Mutations in a Nanobody Directed at a Toxin

The site on this toxin posed a problem of mixed chemistry. Its largely helical surface placed aliphatic and aromatic side chains among acidic ones, so a nanobody (VHH) had to cover nonpolar patches while accommodating the charges beside them. The structures and outcomes described here came from computer modelling and remain experimentally unverified.

Target toxin: MAVYKLSEQAQAKLIDIYEYSLLNFGERQADAYYMSLHETFERLVQSPSIGRQFHEFRRHQHNQHIIFYEPIDEGIKITLIFHHSENIDAKFR

Starting nanobody: EVQLVESGGGVVQPGGSLRLSCVASRITLGYLMTAWYRQTPGNQRDWLATIIFDSYKRYADSVKGRFTVSRDNAKNTVYLQMNSLRPEDTALYYCRDKYKGYWGQGTLVTVSS

Structure prediction before any mutation:
């Protein structure tokens, strides 16, 4: 069965997102958004072509965040997650 | 079908320690948010601790400094280390996967002389 894996940078960003949501919107909202991100990761596992091609990765927008992922033998690897306002090109090259 | 199984409960004297385990099948706890709760008869379940990955841990004030949550991804297990136990810690302890909302069956901890 195909699965997703999270890079160290993606894991760190997920924590940052959760903490921001917890502090600004409360636990219920933070939990819900965290869950919605994982639901999206599962959808990308099932249909990797949903994301648009971006260099050697695919990218997919989830609300205000952009998820970058690539194929691996077991399914996909979530490599990076950025807020859409971040300078994405600087993060890659 | 997803199952969460708590274990490690028992009877212990005040000041003692116990380590609870939450073992998951058919779901990987390592990427998901896992939390510990406890419940006494006639009361709502009280949140105690949350762990995300291996690094993010949050505790209720009532247990901060005495309880520690951790995980072993190789065993797909989340732990709750309980130190300096008090009679008021007597409760049925549950783990929960907060992503899908699954609960375990609970493990009983009794702290008494």
């Amino acid at each position: 069965m195909a699965v997703y894996k999270l890079s160290e940078q993606a894991q760190a960003k997920l924590i940052d997102i959760y903490e921001y949501s917890l502090l600004n919107f409360g636990e219920r909202q933070a939990d819900a958004y965290y869950m919605s991100l994982h639901e999206t990761f599962e959808r990308l596992v099932q249909s990797p072509s949903i994301g648009r091609q971006f260099h050697e990765f695919r990218r997919h927008q989830h609300n205000q965040h952009i998820i970058f992922y690539e194929p691996i033998d077991e399914g996909i690897k979530i490599t990076l997650i950025f807020h859409h306002s971040e300078n994405i090109d600087a993060k890659f090259r | 079908e997803v199952q969460l199984v708590e274990s490690g409960g028992g009877v212990v004297q005040p000041g003692g320690s116990l380590r609870l385990s939450c073992v998951a099948s058919r779901i990987t706890l390592g990427y998901l948010m896992t939390a510990w709760y406890r419940q006494t008869p006639g009361n709502q379940r009280d949140w105690l601790a949350t762990i995300i990955f291996d690094s993010y841990k949050r505790y209720a004030d009532s247990v901060k400094g005495r309880f520690t949550v951790s995980r072993d991804n190789a065993k797909n297990t989340v732990y709750l280390q309980m130190n300096s136990l008090r009679p008021e810690d007597t409760a049925l302890y549950y783990c929960r996967d907060k992503y899908k909302g699954y609960w375990g069956q609970g493990t009983l901890v009794t702290v008494s002389s």

Residues are numbered sequentially along each chain, without an antibody numbering scheme. All mutations were in the nanobody, and each design was compared with the parent sequence, meaning the best design up to that point.

1. The S55G/Y99D design was strongly disfavored by the calculation. In CDR3, Tyr99 had packed against the toxin's Met35, His38, Glu39 and Glu42 and hydrogen bonded to Glu42, whereas Asp99 only grazed Met35. In CDR2, Gly55 lost the serine's marginal contact with toxin Ile15. An aspartate near two glutamates may have been repelled, but this design could not separate the two mutations.

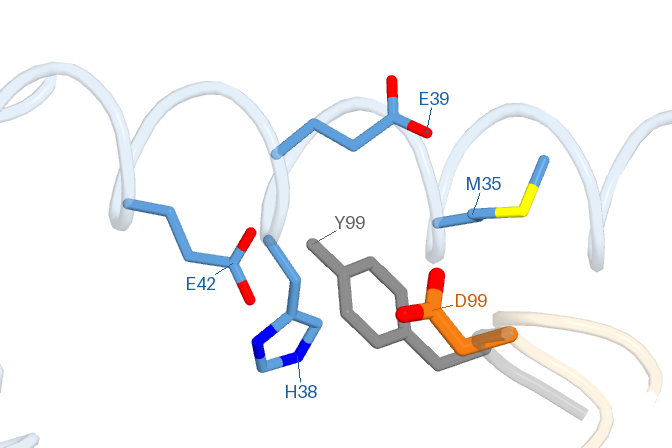
Y99D is shown with toxin Met35, His38, Glu39 and Glu42, with the old side chain in gray, the new one in orange and toxin residues in blue. Only one of the repeated predictions is pictured each time, with dashes for its possible hydrogen bonds; the discussion ignores those that don't recur across predictions.

2. Y56W left predicted affinity essentially unchanged. Tyr56 in CDR2 had rested on the toxin's Ile15, Tyr18 and Glu19. Tryptophan kept these partners, hydrogen bonded to Glu19 and reached toxin Leu22, while nanobody Arg58 lost its own contact with that leucine. Either aromatic ring apparently served, and the parent sequence was retained.

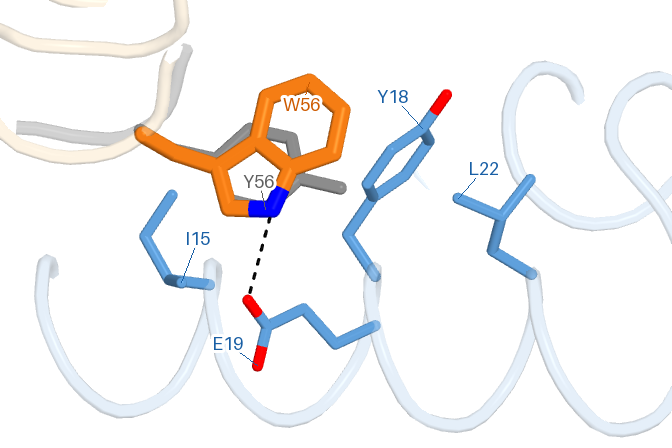
Y56W is shown with toxin Ile15, Tyr18, Glu19 and Leu22.

3. F53H was predicted to impair binding severely. Phe53 in CDR2 had lain against the toxin's Leu6, Gln11, Leu14 and Ile15, a mostly aliphatic patch spanning a strand and a helix. Histidine kept only Gln11 and Ile15. Its smaller, more polar ring was probably a poor cover for the two leucines.

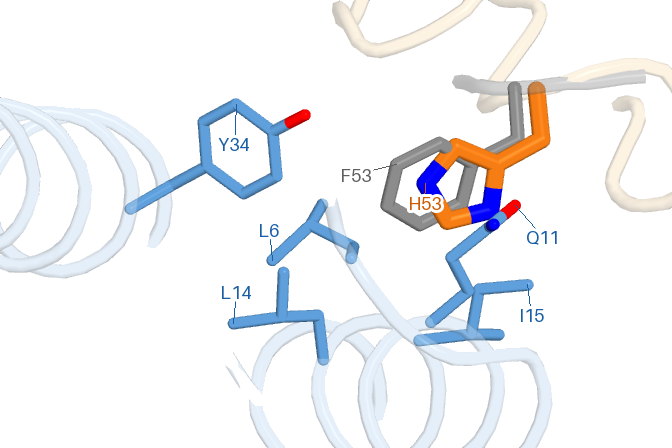
F53H is shown with toxin Leu6, Gln11, Leu14, Ile15 and Tyr34.

4. With K98M, predicted affinity decreased. Lys98 in CDR3 had formed salt bridges with the toxin's Glu27 and Asp31. Methionine packed against Asp31 and toxin Met35 but had no charge to offer either carboxylate, the likely reason for the decline. Neighboring Tyr99 also lost its contact with Met35 and its hydrogen bond to toxin Glu42.

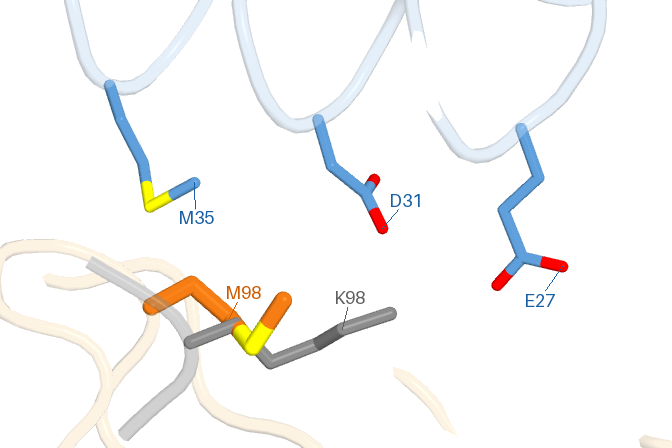
K98M is shown with toxin Glu27, Asp31 and Met35.

5. The calculation strongly disfavored Y31H/F53R and found no reliable binding arrangement. In the parent sequence, Tyr31 of CDR1 had packed along the toxin's Tyr4, Lys5 and Leu6 and hydrogen bonded to the Leu6 backbone. Arginine at nanobody position 53 would have brought a charge to the aliphatic patch, a plausible liability, although either mutation could have been responsible.

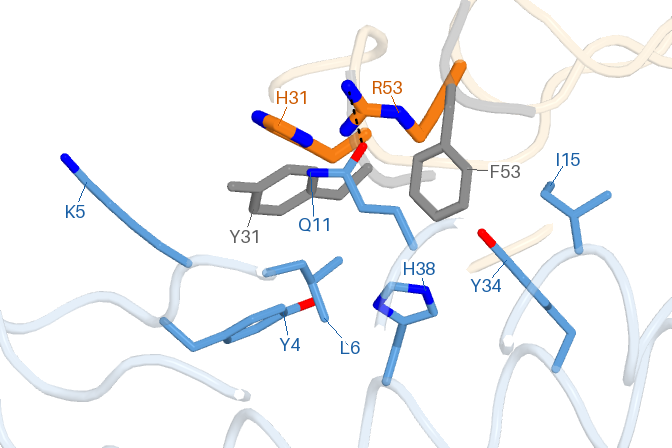
Y31H/F53R is shown with toxin Tyr4, Lys5, Leu6, Gln11, Ile15, Tyr34 and His38.

6. R58V was predicted to impair binding. Arg58 in CDR2 had both packed against toxin Leu22 and formed a salt bridge with toxin Glu27. Valine preserved only the packing, suggesting that the charge pair mattered at this end of the site. Farther away, nanobody Tyr99 lost contact with toxin Glu39.

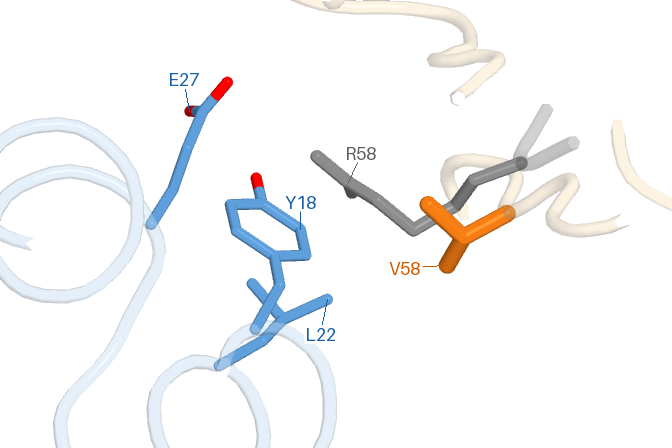
R58V is shown with toxin Tyr18, Leu22 and Glu27.

7. Predicted affinity decreased sharply with Y56D, and the nanobody could no longer be placed with confidence. The mutation removed the ring that had covered the toxin's Ile15, Tyr18 and Glu19, and would have set a carboxylate beside Glu19. Lost packing and charge repulsion were both plausible causes, consistent with the tolerance for tryptophan here.

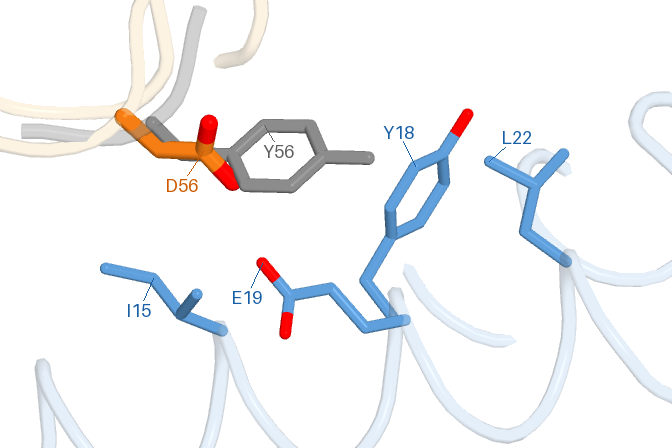
Y56D is shown with toxin Ile15, Tyr18, Glu19 and Leu22.

8. Y99V was favored by the calculation and became the parent sequence. Valine gave up the tyrosine's contacts with the toxin's Met35, Glu39 and Glu42, including the hydrogen bond, but kept His38 and gained Tyr34. A compact nonpolar side chain may have fitted against these two rings better than the long tyrosine could, despite having fewer partners.

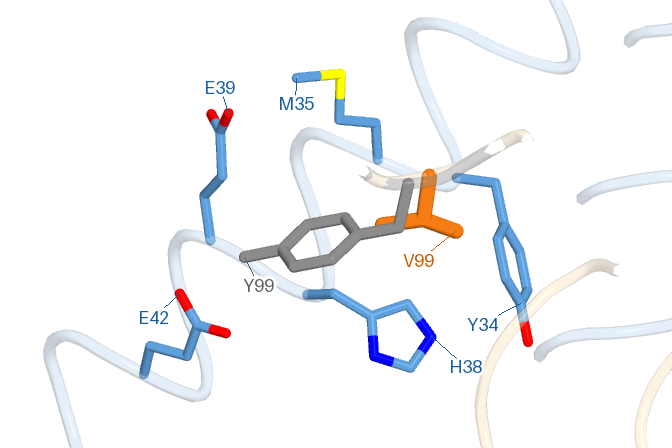
Y99V is shown with toxin Tyr34, Met35, His38, Glu39 and Glu42.

9. Y56L/R58F was predicted to impair binding greatly, and no dependable model of the complex emerged. The pair removed both the aromatic ring over toxin Ile15 and Tyr18 and the arginine that paired with toxin Glu27. Two hydrophobic replacements apparently could not fill those roles, though their separate effects remained unknown.

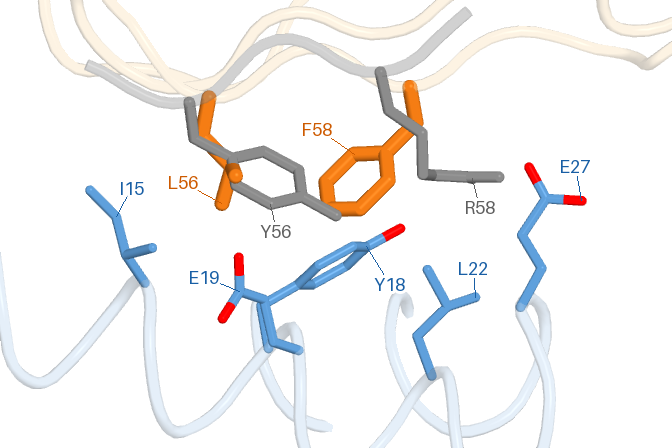
Y56L/R58F is shown with toxin Ile15, Tyr18, Glu19, Leu22 and Glu27.

10. V99W lowered predicted affinity. Tryptophan packed against the toxin's Met35, His38 and Glu42, much as the original tyrosine had, and lost the valine's contact with toxin Tyr34. Both large aromatic residues thus fared worse than valine, supporting the inference that a close fit near Tyr34 mattered more than a long reach.

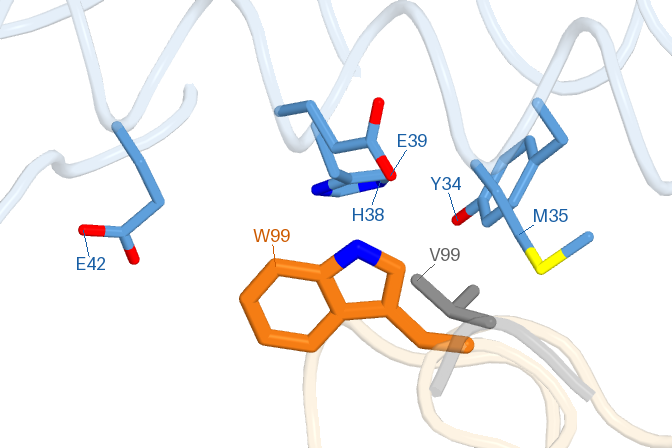
V99W is shown with toxin Tyr34, Met35, His38, Glu39 and Glu42.

11. M33Q/Y56V was heavily disfavored by the calculation. Met33 in CDR1 had packed against the toxin's Tyr18, Asp31 and Tyr34; glutamine kept the Tyr34 packing and hydrogen bonded to the other two. Val56 retained toxin Tyr18 and Glu19 but lost Ile15. Elsewhere, nanobody Leu32 gained contact with toxin His38, while Arg58 lost toxin Leu22. The new hydrogen bonds may not have repaid the reduced nonpolar packing, but neither mutation was tested alone.

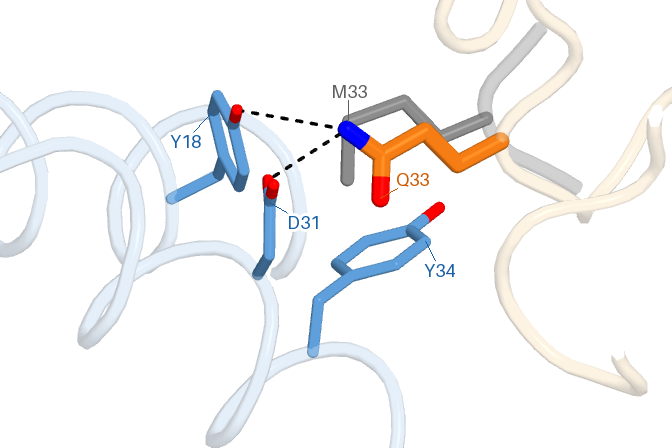
M33Q is shown with toxin Tyr18, Asp31 and Tyr34.

12. S55G alone caused a large decrease in predicted affinity. Ser55 had only brushed toxin Ile15, and glycine made no persistent contact, so the contacts did not explain an effect this large. Glycine may have loosened the CDR2 loop between Phe53 and Tyr56. The result also meant that the decline in design 1 could not simply be assigned to Y99D.

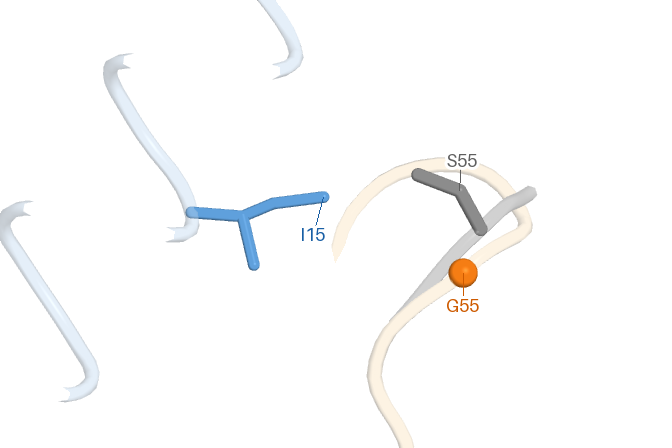
S55G is shown with toxin Ile15.

13. The calculation strongly disfavored F53G. With no side chain, Gly53 lost all of the phenylalanine's contacts with the toxin's Leu6, Gln11, Leu14 and Ile15. Nanobody Tyr31 also exchanged its contact with toxin Tyr4 for one with Gln11. Together with the histidine result, this suggested that the patch needed a large hydrophobic group.

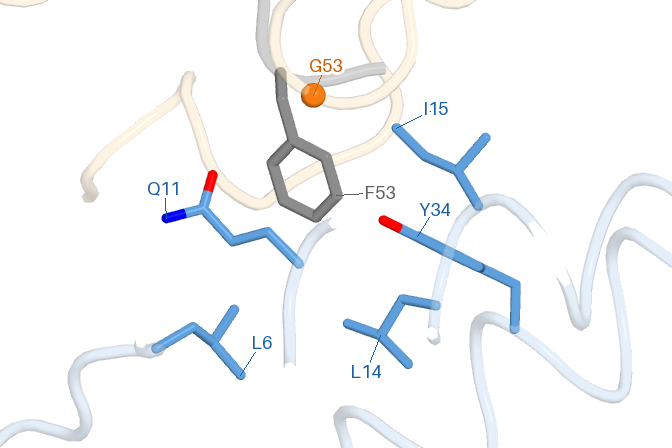
F53G is shown with toxin Leu6, Gln11, Leu14, Ile15 and Tyr34.

14. T28I was predicted to improve binding and was carried forward alongside Y99V. Neither threonine nor isoleucine at this CDR1 position touched the toxin consistently. Nearby, nanobody Tyr31 lost its packing against toxin Tyr4 and Lys5 and its hydrogen bond to the backbone of toxin Leu6. These contacts did not account for the gain, which may have reflected a change in loop conformation.

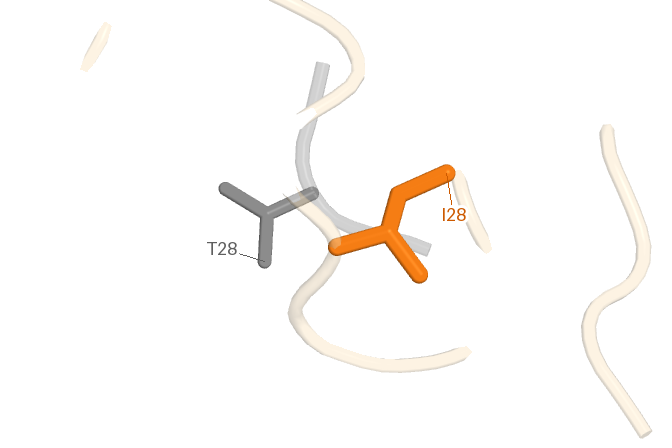
T28I is shown, with no toxin residue close enough to be drawn.

15. Predicted affinity decreased with M33L. In this parent sequence, Met33 had packed against the toxin's Tyr18 and Tyr34. Leucine kept both and added toxin Asp31, so no lost contact explained the decline. Its branched side chain may have fitted less easily than flexible methionine within the loop as it then stood.

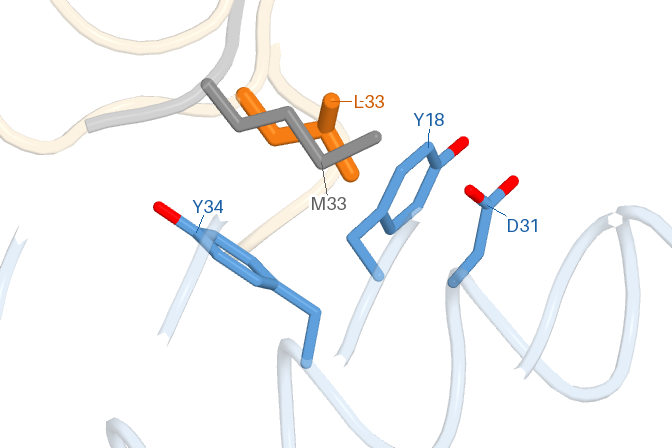
M33L is shown with toxin Tyr18, Asp31 and Tyr34.

16. L32G/M33L increased predicted affinity, and both mutations entered the parent sequence. Leu32 had packed against toxin His38 and hydrogen bonded through its backbone to toxin Tyr34, whereas Gly32 only skimmed Tyr34. Leu33 kept the methionine's partners, toxin Tyr18 and Tyr34. Meanwhile, nanobody Tyr31 regained toxin Tyr4 and formed backbone hydrogen bonds to Tyr34 and His38. Since M33L alone had been disfavored, glycine made the difference in this background, perhaps by letting CDR1 settle differently. Its effect without Leu33 was untested.

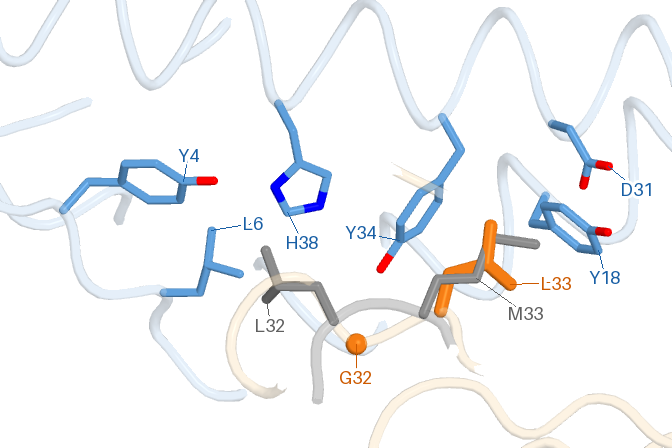
L32G/M33L is shown with toxin Tyr4, Leu6, Tyr18, Asp31, Tyr34 and His38.

17. I52K was predicted to impair binding severely, leaving the position of the nanobody uncertain. Ile52 in CDR2 had nestled against the toxin's Ile15, Tyr18 and Tyr34. Lysine would have introduced a charge into this largely nonpolar cluster, probably at a high cost in lost hydration.

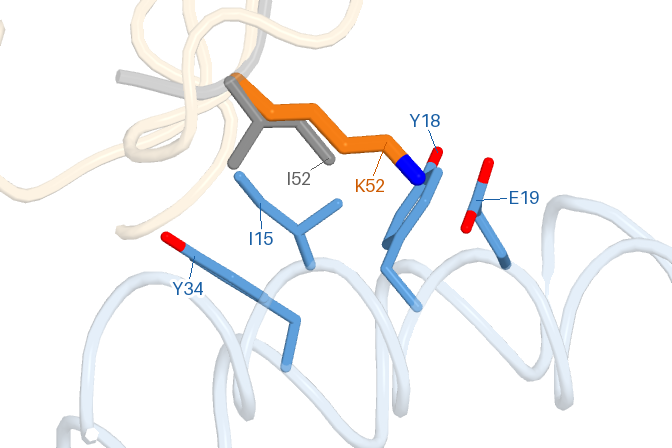
I52K, laid onto the earlier design's pose, is shown with toxin Ile15, Tyr18, Glu19 and Tyr34.

The best design overall was design 16, carrying T28I/L32G/M33L/Y99V. The calculation favored it by a wide margin over the starting nanobody and modelled its interface with confidence.

Final nanobody: EVQLVESGGGVVQPGGSLRLSCVASRIILGYGLTAWYRQTPGNQRDWLATIIFDSYKRYADSVKGRFTVSRDNAKNTVYLQMNSLRPEDTALYYCRDKVKGYWGQGTLVTVSS

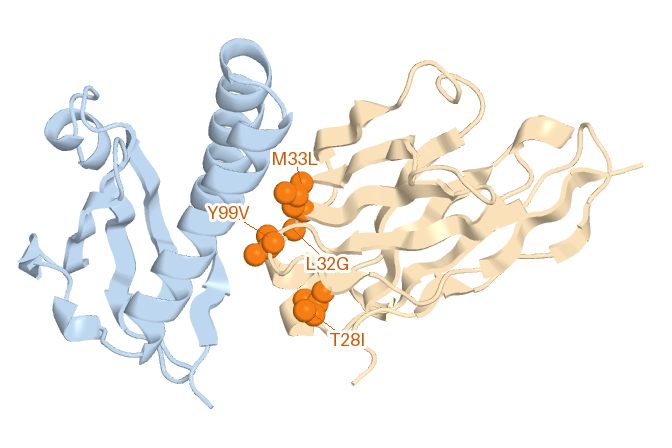
The final complex is shown with the toxin in pale blue, the nanobody in pale orange and the side chains that differ from the start as orange spheres.

For this toxin, the predictions favored a hydrophobic center in the nanobody. Phe53 covered the toxin's Leu6, Leu14 and Ile15, while Ile52 and Leu33 met its Tyr18 and Tyr34. Nanobody position 56 accepted either tyrosine or tryptophan, and position 99 preferred compact valine against toxin Tyr34 and His38. In CDR1, the favored combination was Ile28, Gly32 and Leu33, with Tyr31 packing against toxin Tyr4 and His38 and hydrogen bonding to Tyr34, His38 and Glu42.

Around that center, the predictions favored positive charges facing the toxin's acids: Arg58 at Glu27, and Lys98 at Glu27 and Asp31. Nanobody Lys100 also paired with toxin Glu42, though it was never varied. The changes to avoid, according to the calculation, were a charge at nanobody position 52, a smaller or more polar residue at 53, glycine at 55, an acid at 56, loss of the positive charge at 58 or 98, a bulky ring at 99, and leucine at 33 without the neighboring glycine.